# Mutations in a minibinder against a ThiS family protein from *Corynebacterium matruchotii*

Target sequence, ThiS family protein: MMVVFLQLWVVGAKISYTPRLRIWWCIISAMDIHYFAAARAARGLAHERITTTAATLAELVDELGRLPDTGTTDSGLSLAQVLSRCSFLVDGRHANMDTAISAAERVDVLPPFAGG

Starting minibinder, the first template: QSPSRDDKIADMLYEKANEHPDERDEILNAIMDFWNKNPELFSEKGDGKMSLEERKREVKKFFKKNHPEFAEIFADL

A model of the two together, with the target as the first chain:
Amino acid sequence: MMVVFLQLWVVGAKISYTPRLRIWWCIISAMDIHYFAAARAARGLAHERITTTAATLAELVDELGRLPDTGTTDSGLSLAQVLSRCSFLVDGRHANMDTAISAAERVDVLPPFAGG
Amino acid sequence: QSPSRDDKIADMLYEKANEHPDERDEILNAIMDFWNKNPELFSEKGDGKMSLEERKREVKKFFKKNHPEFAEIFADL
């Protein structure tokens, strides 16, 4: 992925602004996503490498929810529906939706347990 | 399903998994197996009767019975 027009917000224009240079200022992250249980069933794979411009876990989760459902859960839930109920570990640590993930290397997707 | 976290026990379980990086994913799967098979242990209605220590005991019992390969990991929970 090459271009985000918003390079001025990423870097603060360390050089003169020109349209030809705006793609150099896009923040693109790469990380491994590991899906567990119902999330793995909905996604159809246990893990994948994702390239994203998401800045927060919330943005990443929204992006993941748009990926193709290549598997089927027993409950019939879509990947997006499963993700909306999950807990997430970012680099092994339990994370909130506003957690910054631009430097993250690994995200674990842990579906809800039956609480009660 | 609220993502709320009064989950001191859950955080403890995930931390135990993190202490064993070469088996972490398998331990996480076993933890989720525990949640799925023991939904009543974490009922919110009138649950003031199940203390953190009682929940720890149920975890240890479950792992000894169902996942003995990981039981030692949770023995000093």

Every structure and every binding outcome below is computed, not measured, so laboratory results could turn out differently.

## Arg24Lys/Ile31Leu

Q: In the template, the binder's Arg24, on helix 2, forms a salt bridge with the target's Asp108 but also sits close to the like-charged Arg106 of the target. Ile31, on the same helix, has no lasting contact with the target. How does Arg24Lys/Ile31Leu change affinity for the target?

A: It probably lowers it; the mutant is predicted to bind worse, and the template stays. The model offers no trustworthy placement for either new side chain. Lysine keeps the positive charge of arginine, so charge alone probably does not explain the loss, and the two mutations cannot be told apart.

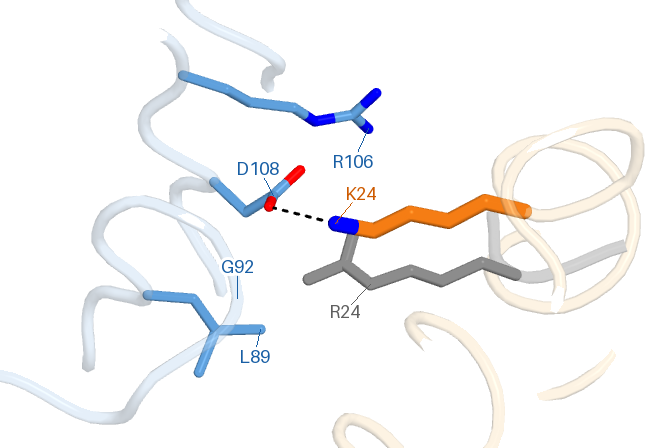
Close-up of Arg24Lys, with the old side chain in gray, the new one in orange and the target's Leu89, Gly92, Arg106 and Asp108 in blue. The close-ups each come from a single predicted structure, whose polar contacts are dashed; the discussion ignores those that don't recur across predictions.

## Lys45Ala

Q: Lys45 lies in a loop of the binder and makes no lasting contact with the target. Rate Lys45Ala: helps, hurts, or neutral?

A: Neutral, by prediction: the mutant comes out about level with the template, which is kept. The pose is too uncertain to read contacts from. The likely reason is simple: the lysine had no steady partner on the target, so trimming it to alanine gives up little.

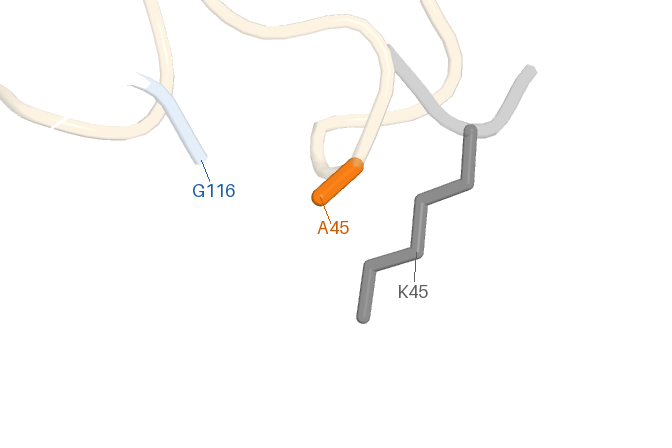
Close-up of Lys45Ala, laid onto the earlier design's pose, with the target's Gly116.

## Trp35Val/Glu40His

Q: Trp35, on helix 2 of the binder, lies against the target's Phe113. Glu40, in the loop that follows, has no steady contact with the target. Describe how the Trp35Val/Glu40His mutant binds the target compared with the template.

A: It is predicted to bind more tightly, and it becomes the new template. Val35 still rests on the target's Phe113, while His40 touches nothing steadily. The binder shifts, and Ala10, Leu13 and Tyr14 on helix 1 now reach Phe113 as well. A smaller side chain at 35 may let helix 1 share that aromatic ring, though the pair was tested together and neither mutation can claim the gain.

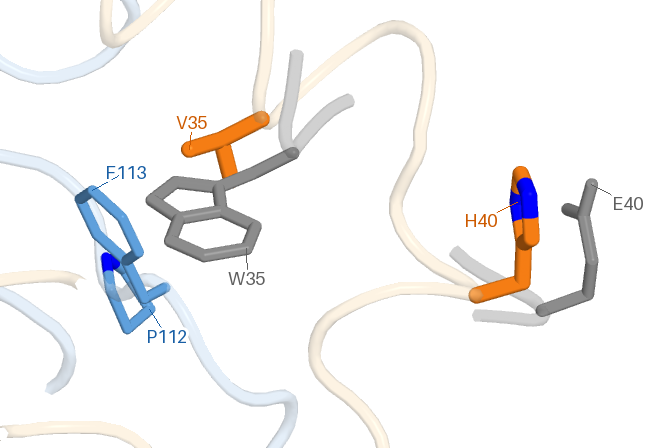
Close-up of Trp35Val/Glu40His, with the target's Pro112 and Phe113.

## Tyr14Phe/Asp25Asn

Q: In the new template, the binder's Tyr14 sits on helix 1 against the target's Leu89, Leu110 and Phe113. Asp25, on helix 2, forms a salt bridge with the target's Arg106 but lies near Asp108, which carries the same negative charge. Summarise the binding consequence of the Tyr14Phe/Asp25Asn mutant for the target.

A: Strongly reduced binding is predicted, and the template is unchanged. No reliable pose emerges, so the new contacts are unknown. Phenylalanine keeps the aromatic ring but drops the hydroxyl, and asparagine drops the charge; the result does not show which change matters.

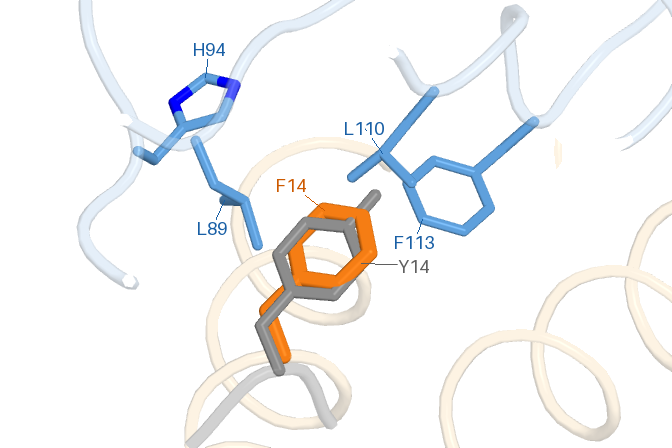
Close-up of Tyr14Phe, with the target's Leu89, His94, Leu110 and Phe113.

## Tyr14Phe/Arg24His

Q: The same Tyr14, set among the target's Leu89, Leu110 and Phe113, is changed again, this time with Arg24, which pairs with the target's Asp108 and sits near its Arg106. Relative to the template, would Tyr14Phe/Arg24His be expected to raise or lower binding to the target?

A: Lower it, most likely, and by a wide margin; the template stays. The model again fails to settle on a pose. Losing the tyrosine hydroxyl could be part of the cause, since Tyr14Phe is common to this mutant and the previous one, but each carried a second mutation and the question stays open.

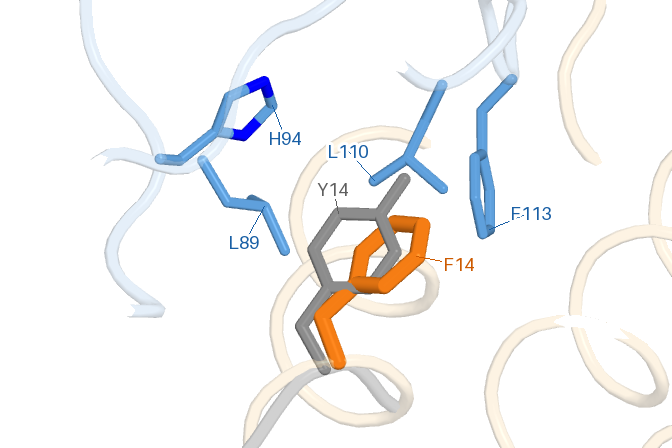
Close-up of Tyr14Phe, laid onto the earlier design's pose, with the target's Leu89, His94, Leu110 and Phe113.

## Asn29Met

Q: Asn29, on helix 2 of the binder, rests on the target's Phe36. Before I put Asn29Met on the order sheet, tell me: does it hurt binding to the target?

A: Yes, predicted binding suffers badly, and the template is kept. This mutation is alone, so the loss belongs to it. The contacts do not explain why: methionine is greasy and might have been expected to suit a phenylalanine, yet the model finds no dependable pose for it.

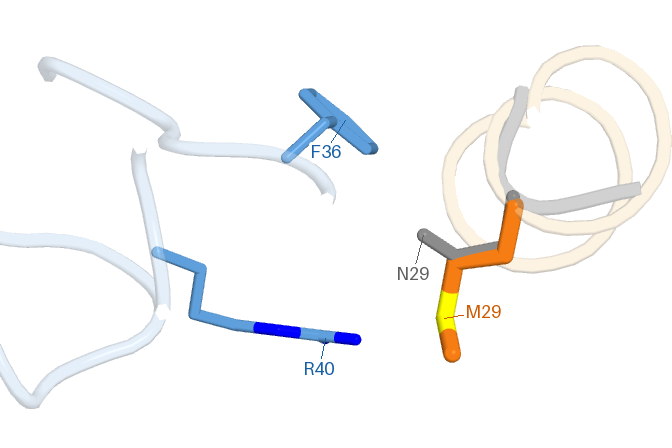
Close-up of Asn29Met, laid onto the earlier design's pose, with the target's Phe36 and Arg40.

## Tyr14Lys/Asp25Val

Q: Tyr14 still lies against the target's Leu89, Leu110 and Phe113, and Asp25 still pairs with the target's Arg106 while sitting near Asp108. How does Tyr14Lys/Asp25Val change affinity for the target?

A: It probably lowers it, and by a large amount, so the template does not change. No pose can be trusted here. Lysine would bring a charge, and no ring, to a spot lined by greasy target residues, which is a plausible cause, but the valine at 25 may contribute too.

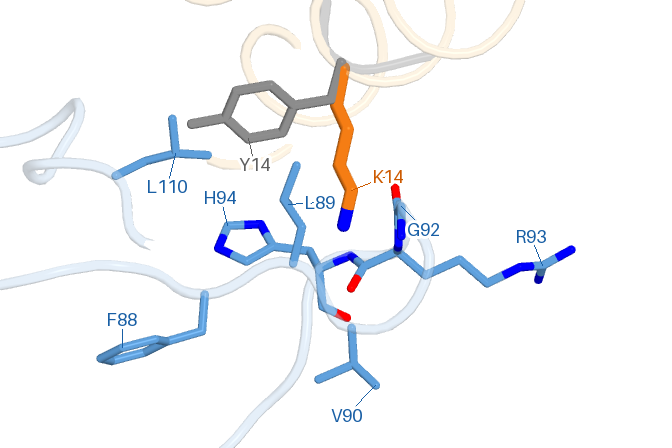
Close-up of Tyr14Lys, laid onto the earlier design's pose, with the target's Phe88, Leu89, Val90, Gly92, Arg93, His94 and Leu110.

## Asn29Glu

Q: Asn29 of the binder, resting on the target's Phe36, is changed once more. Rate Asn29Glu: helps, hurts, or neutral?

A: Helps, according to the model, and the mutant becomes the new template. Glu29 keeps the contact with the target's Phe36 and adds a salt bridge with the target's Arg40. That match of opposite charges is the likely source of the gain, and it is something neither asparagine nor methionine could supply.

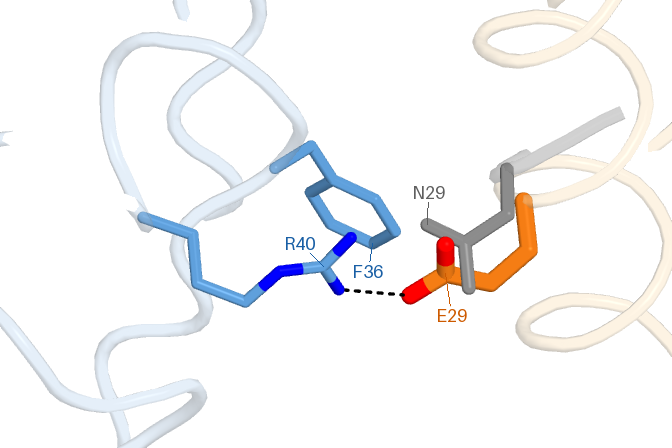
Close-up of Asn29Glu, with the target's Phe36 and Arg40.

## Tyr14Arg

Q: Tyr14, on helix 1 of the binder, touches the target's Leu89, Leu110 and Phe113. Here it is changed alone. Describe how the Tyr14Arg mutant binds the target compared with the template.

A: It is predicted to bind far more weakly, and the template stays. The pose is not dependable, but with a single mutation the blame is clear. Arginine is long and charged where the tyrosine was aromatic, which probably suits these greasy target residues poorly.

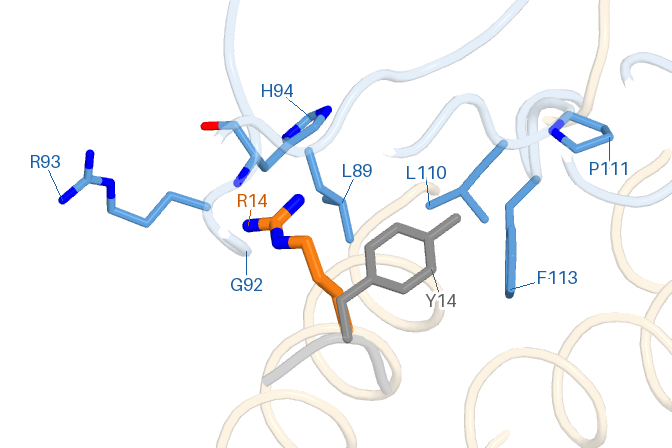
Close-up of Tyr14Arg, laid onto the earlier design's pose, with the target's Leu89, Gly92, Arg93, His94, Leu110, Pro111 and Phe113.

## Met32Asp

Q: Met32, on helix 2 of the binder, sits against the target's Ala37, Leu110 and Phe113. Summarise the binding consequence of the Met32Asp mutant for the target.

A: Severely reduced binding is predicted, and the template is unchanged. The new side chain has no reliable placement. The probable reason is that aspartate puts a negative charge where a greasy side chain had met greasy neighbours on the target.

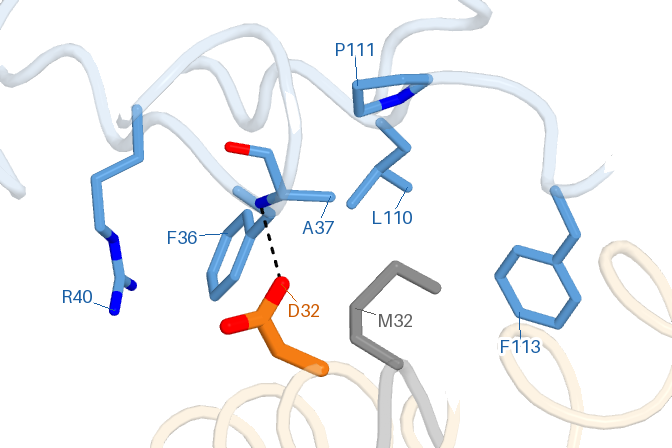
Close-up of Met32Asp, with the target's Phe36, Ala37, Arg40, Leu110, Pro111 and Phe113.

## Asp25Thr/Gly48Arg

Q: Asp25 of the binder holds a salt bridge with the target's Arg106, with the target's like-charged Asp108 close by. Gly48 is in a loop and has no steady contact with the target. Relative to the template, would Asp25Thr/Gly48Arg be expected to raise or lower binding to the target?

A: Raise it, most likely, and by a large margin; this mutant is the new template. Thr25 rests on the target's Phe36 and hydrogen-bonds to Arg106, while Arg48 makes no steady contact. The pose shifts: Arg24 moves onto the target's Gly92 and Leu28 reaches Leu89 and Asp108, whereas Arg24's salt bridge with Asp108 and Asn18's hydrogen bond to the backbone of Gly92 are lost. Removing a negative charge from beside Asp108 may help, but the share owed to Gly48Arg is unknown.

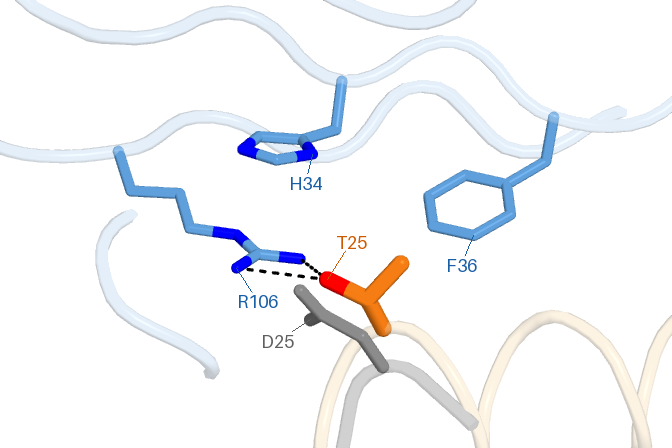
Close-up of Asp25Thr, with the target's His34, Phe36 and Arg106.

## Asp6Ala/Lys16Leu

Q: Both residues are on helix 1 of the binder. Asp6 only grazes the target's Ala114, and Lys16 has no steady contact with the target. Before I put Asp6Ala/Lys16Leu on the order sheet, tell me: does it hurt binding to the target?

A: Yes, predicted binding suffers greatly, and the template is kept. Ala6 makes only slight contact with the target's Phe113 and Ala114, and Leu16 makes none that lasts. The damage shows elsewhere: Ile9 and Leu13 come away from Phe113, and Thr25 from Phe36. Those lost greasy contacts fit the result, but they do not reveal which mutation causes them.

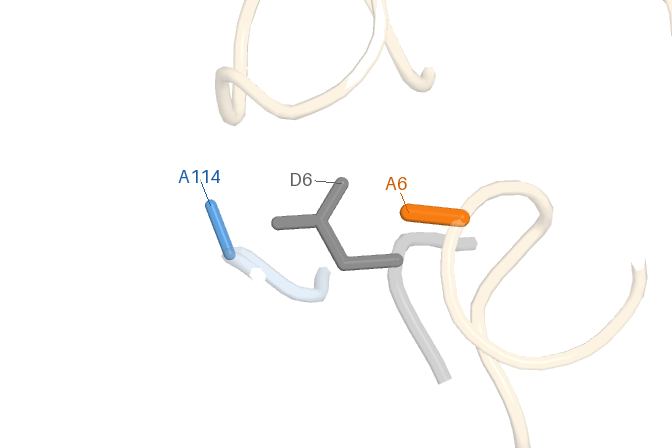
Close-up of Asp6Ala, with the target's Ala114.

## Asn18Arg/Arg24His

Q: In the current template, the binder's Asn18, on helix 1, and Arg24, on helix 2, both lie against the target's Gly92, and Arg24 is also near the like-charged Arg106. How does Asn18Arg/Arg24His change affinity for the target?

A: It probably lowers it a great deal, so the template stays. Arg18 touches the target's Gly92 and Arg93, and His24 now leans on Arg106. Met32 gains Pro111 but leaves Ala37, Thr25 leaves Phe36 and Leu28 leaves Leu110. Placing Arg18 beside the target's Arg93 sets two positive charges together, a likely handicap, though His24 may share the blame.

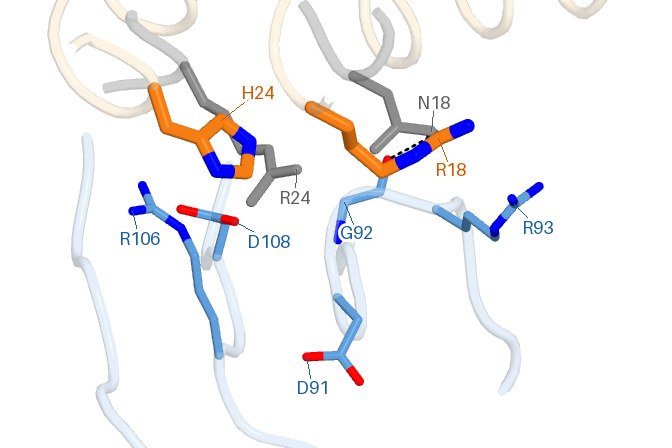
Close-up of Asn18Arg/Arg24His, with the target's Asp91, Gly92, Arg93, Arg106 and Asp108.

## Lys60Arg

Q: Lys60, on helix 3 of the binder, has no steady contact with the target. Rate Lys60Arg: helps, hurts, or neutral?

A: Neutral, as far as the model can tell; the mutant roughly matches the template, which is kept. Arg60 finds no steady partner on the target either, though Arg24 now also touches the target's Arg106. Swapping one positive side chain for another away from the target probably changes little.

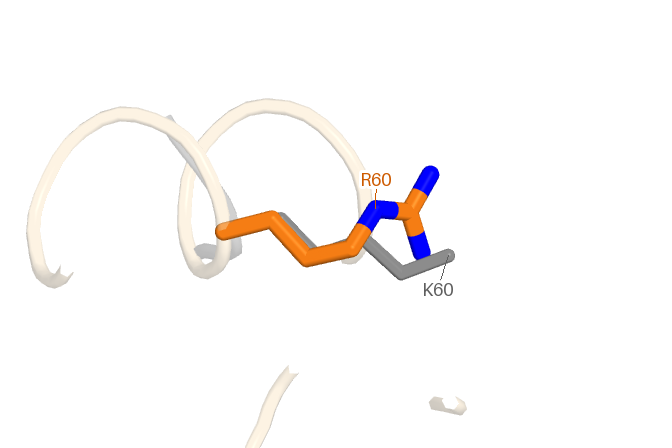
Close-up of Lys60Arg, with no target residue close enough to be drawn.

## Arg24His/Asp47Ile

Q: Arg24 of the binder lies on the target's Gly92, near Arg106. Asp47, in a loop, has no steady contact with the target. Describe how the Arg24His/Asp47Ile mutant binds the target compared with the template.

A: It is predicted to bind much more weakly, and the template holds. His24 makes only slight contact with the target's Gly92, Arg106 and Asp108. There are gains: Ile47 reaches Ala114, Met32 reaches Pro111, and the backbones of Phe42 and the target's Gly115 hydrogen-bond. Met32 loses Ala37. Histidine is shorter than arginine, which may explain its weaker hold, but the contacts do not account for so large a drop.

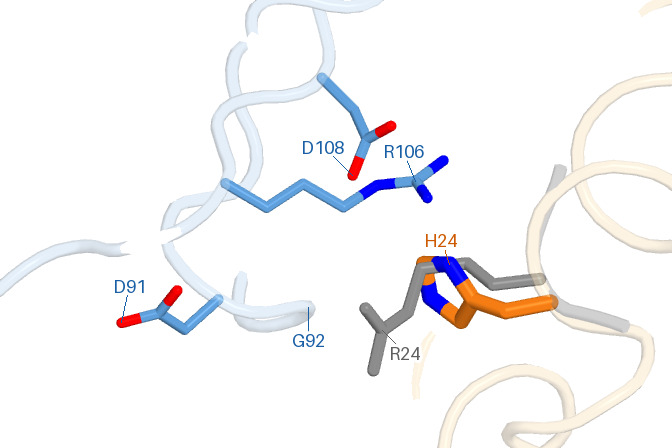
Close-up of Arg24His, with the target's Asp91, Gly92, Arg106 and Asp108.

## Leu13Met/Asn18Arg

Q: Leu13, on helix 1 of the binder, rests on the target's Phe113, and Asn18 on the target's Gly92. Summarise the binding consequence of the Leu13Met/Asn18Arg mutant for the target.

A: Reduced binding is predicted, and the template remains. Met13 keeps its place on the target's Phe113. Arg18 touches Gly92 and Arg93, while Arg24 loses Gly92 and Met32 loses Ala37. The like charges of Arg18 and the target's Arg93 are again a plausible cause, though Leu13Met cannot be cleared.

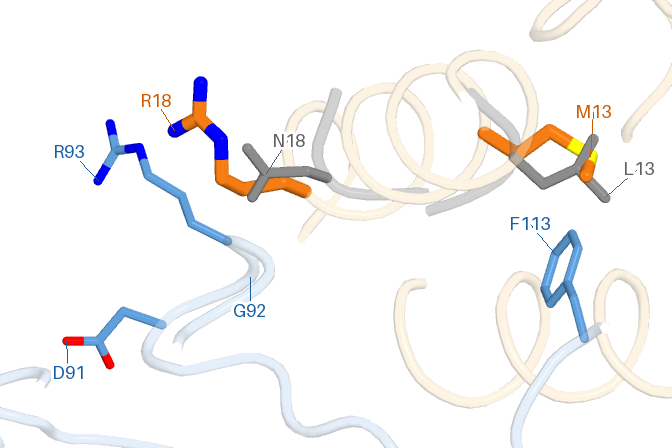
Close-up of Asn18Arg/Leu13Met, with the target's Asp91, Gly92, Arg93 and Phe113.

## Ala10Arg/Arg24His

Q: Ala10, on helix 1 of the binder, sits against the target's Phe113, and Arg24 against the target's Gly92, near Arg106. Relative to the template, would Ala10Arg/Arg24His be expected to raise or lower binding to the target?

A: Lower it, most likely; the template is unchanged. Arg10 keeps Phe113 and gains a hydrogen bond to the target's Ser87, but His24 has only slight contact with Leu89, Gly92, Arg106 and Asp108. Ile9 leaves Phe113, Asp11 loses its hydrogen bond to His94, and Leu28 leaves Leu110. The bulk of arginine in place of small alanine may disturb these neighbours, though His24 could be involved.

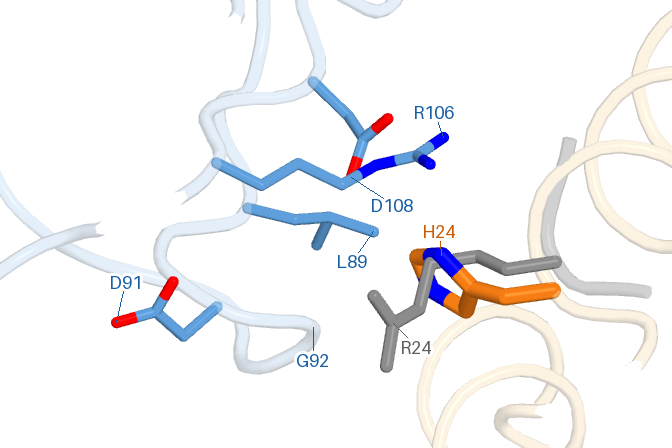
Close-up of Arg24His, with the target's Leu89, Asp91, Gly92, Arg106 and Asp108.

## The final design

The best design overall is the Asp25Thr/Gly48Arg mutant, which also carries Trp35Val, Glu40His and Asn29Glu. It is predicted to bind far better than the starting minibinder.

Final sequence: QSPSRDDKIADMLYEKANEHPDERTEILEAIMDFVNKNPHLFSEKGDRKMSLEERKREVKKFFKKNHPEFAEIFADL

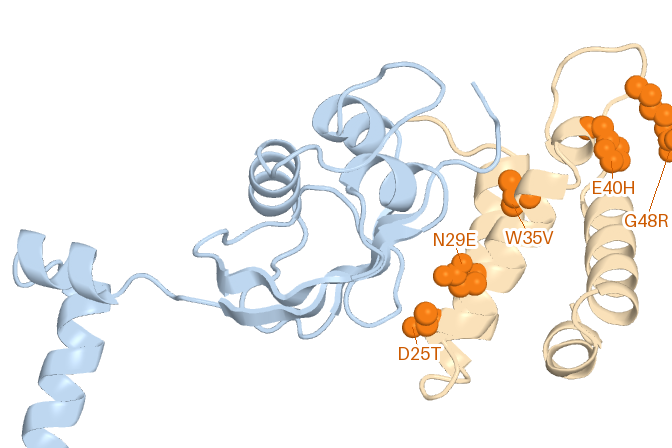
The whole final complex, with the target in pale blue, the binder in pale orange and the side chains that differ from the start as orange spheres.

## What this target wants from a binder

The predictions favor a greasy core centred on the target's Phe113, with Phe36, Leu89 and Leu110 around it. In the final model, the binder's Ile9, Ala10, Leu13, Tyr14, Ile31, Met32, Val35 and Phe42 all meet Phe113, and Leu28 covers the other three. Position 14 favors tyrosine: arginine alone is predicted to be very costly, and phenylalanine and lysine did badly in company with other mutations. Position 32 needs a greasy side chain, not aspartate.

Around that core, charge has to match. Position 29 favors glutamate, which can pair with the target's Arg40; methionine there is predicted to be harmful. Threonine at 25 suits the space between the target's Phe36 and Arg106, although its benefit was seen only together with Gly48Arg. Arginine at 18 is best avoided near the target's Arg93, and arginine at 24 is best kept, but both lessons rest on paired mutations.

Positions away from the target can be forgiving, as Lys45Ala and Lys60Arg suggest. Asp6Ala/Lys16Leu is the caution: residues with little or no contact may still matter to how the binder sits.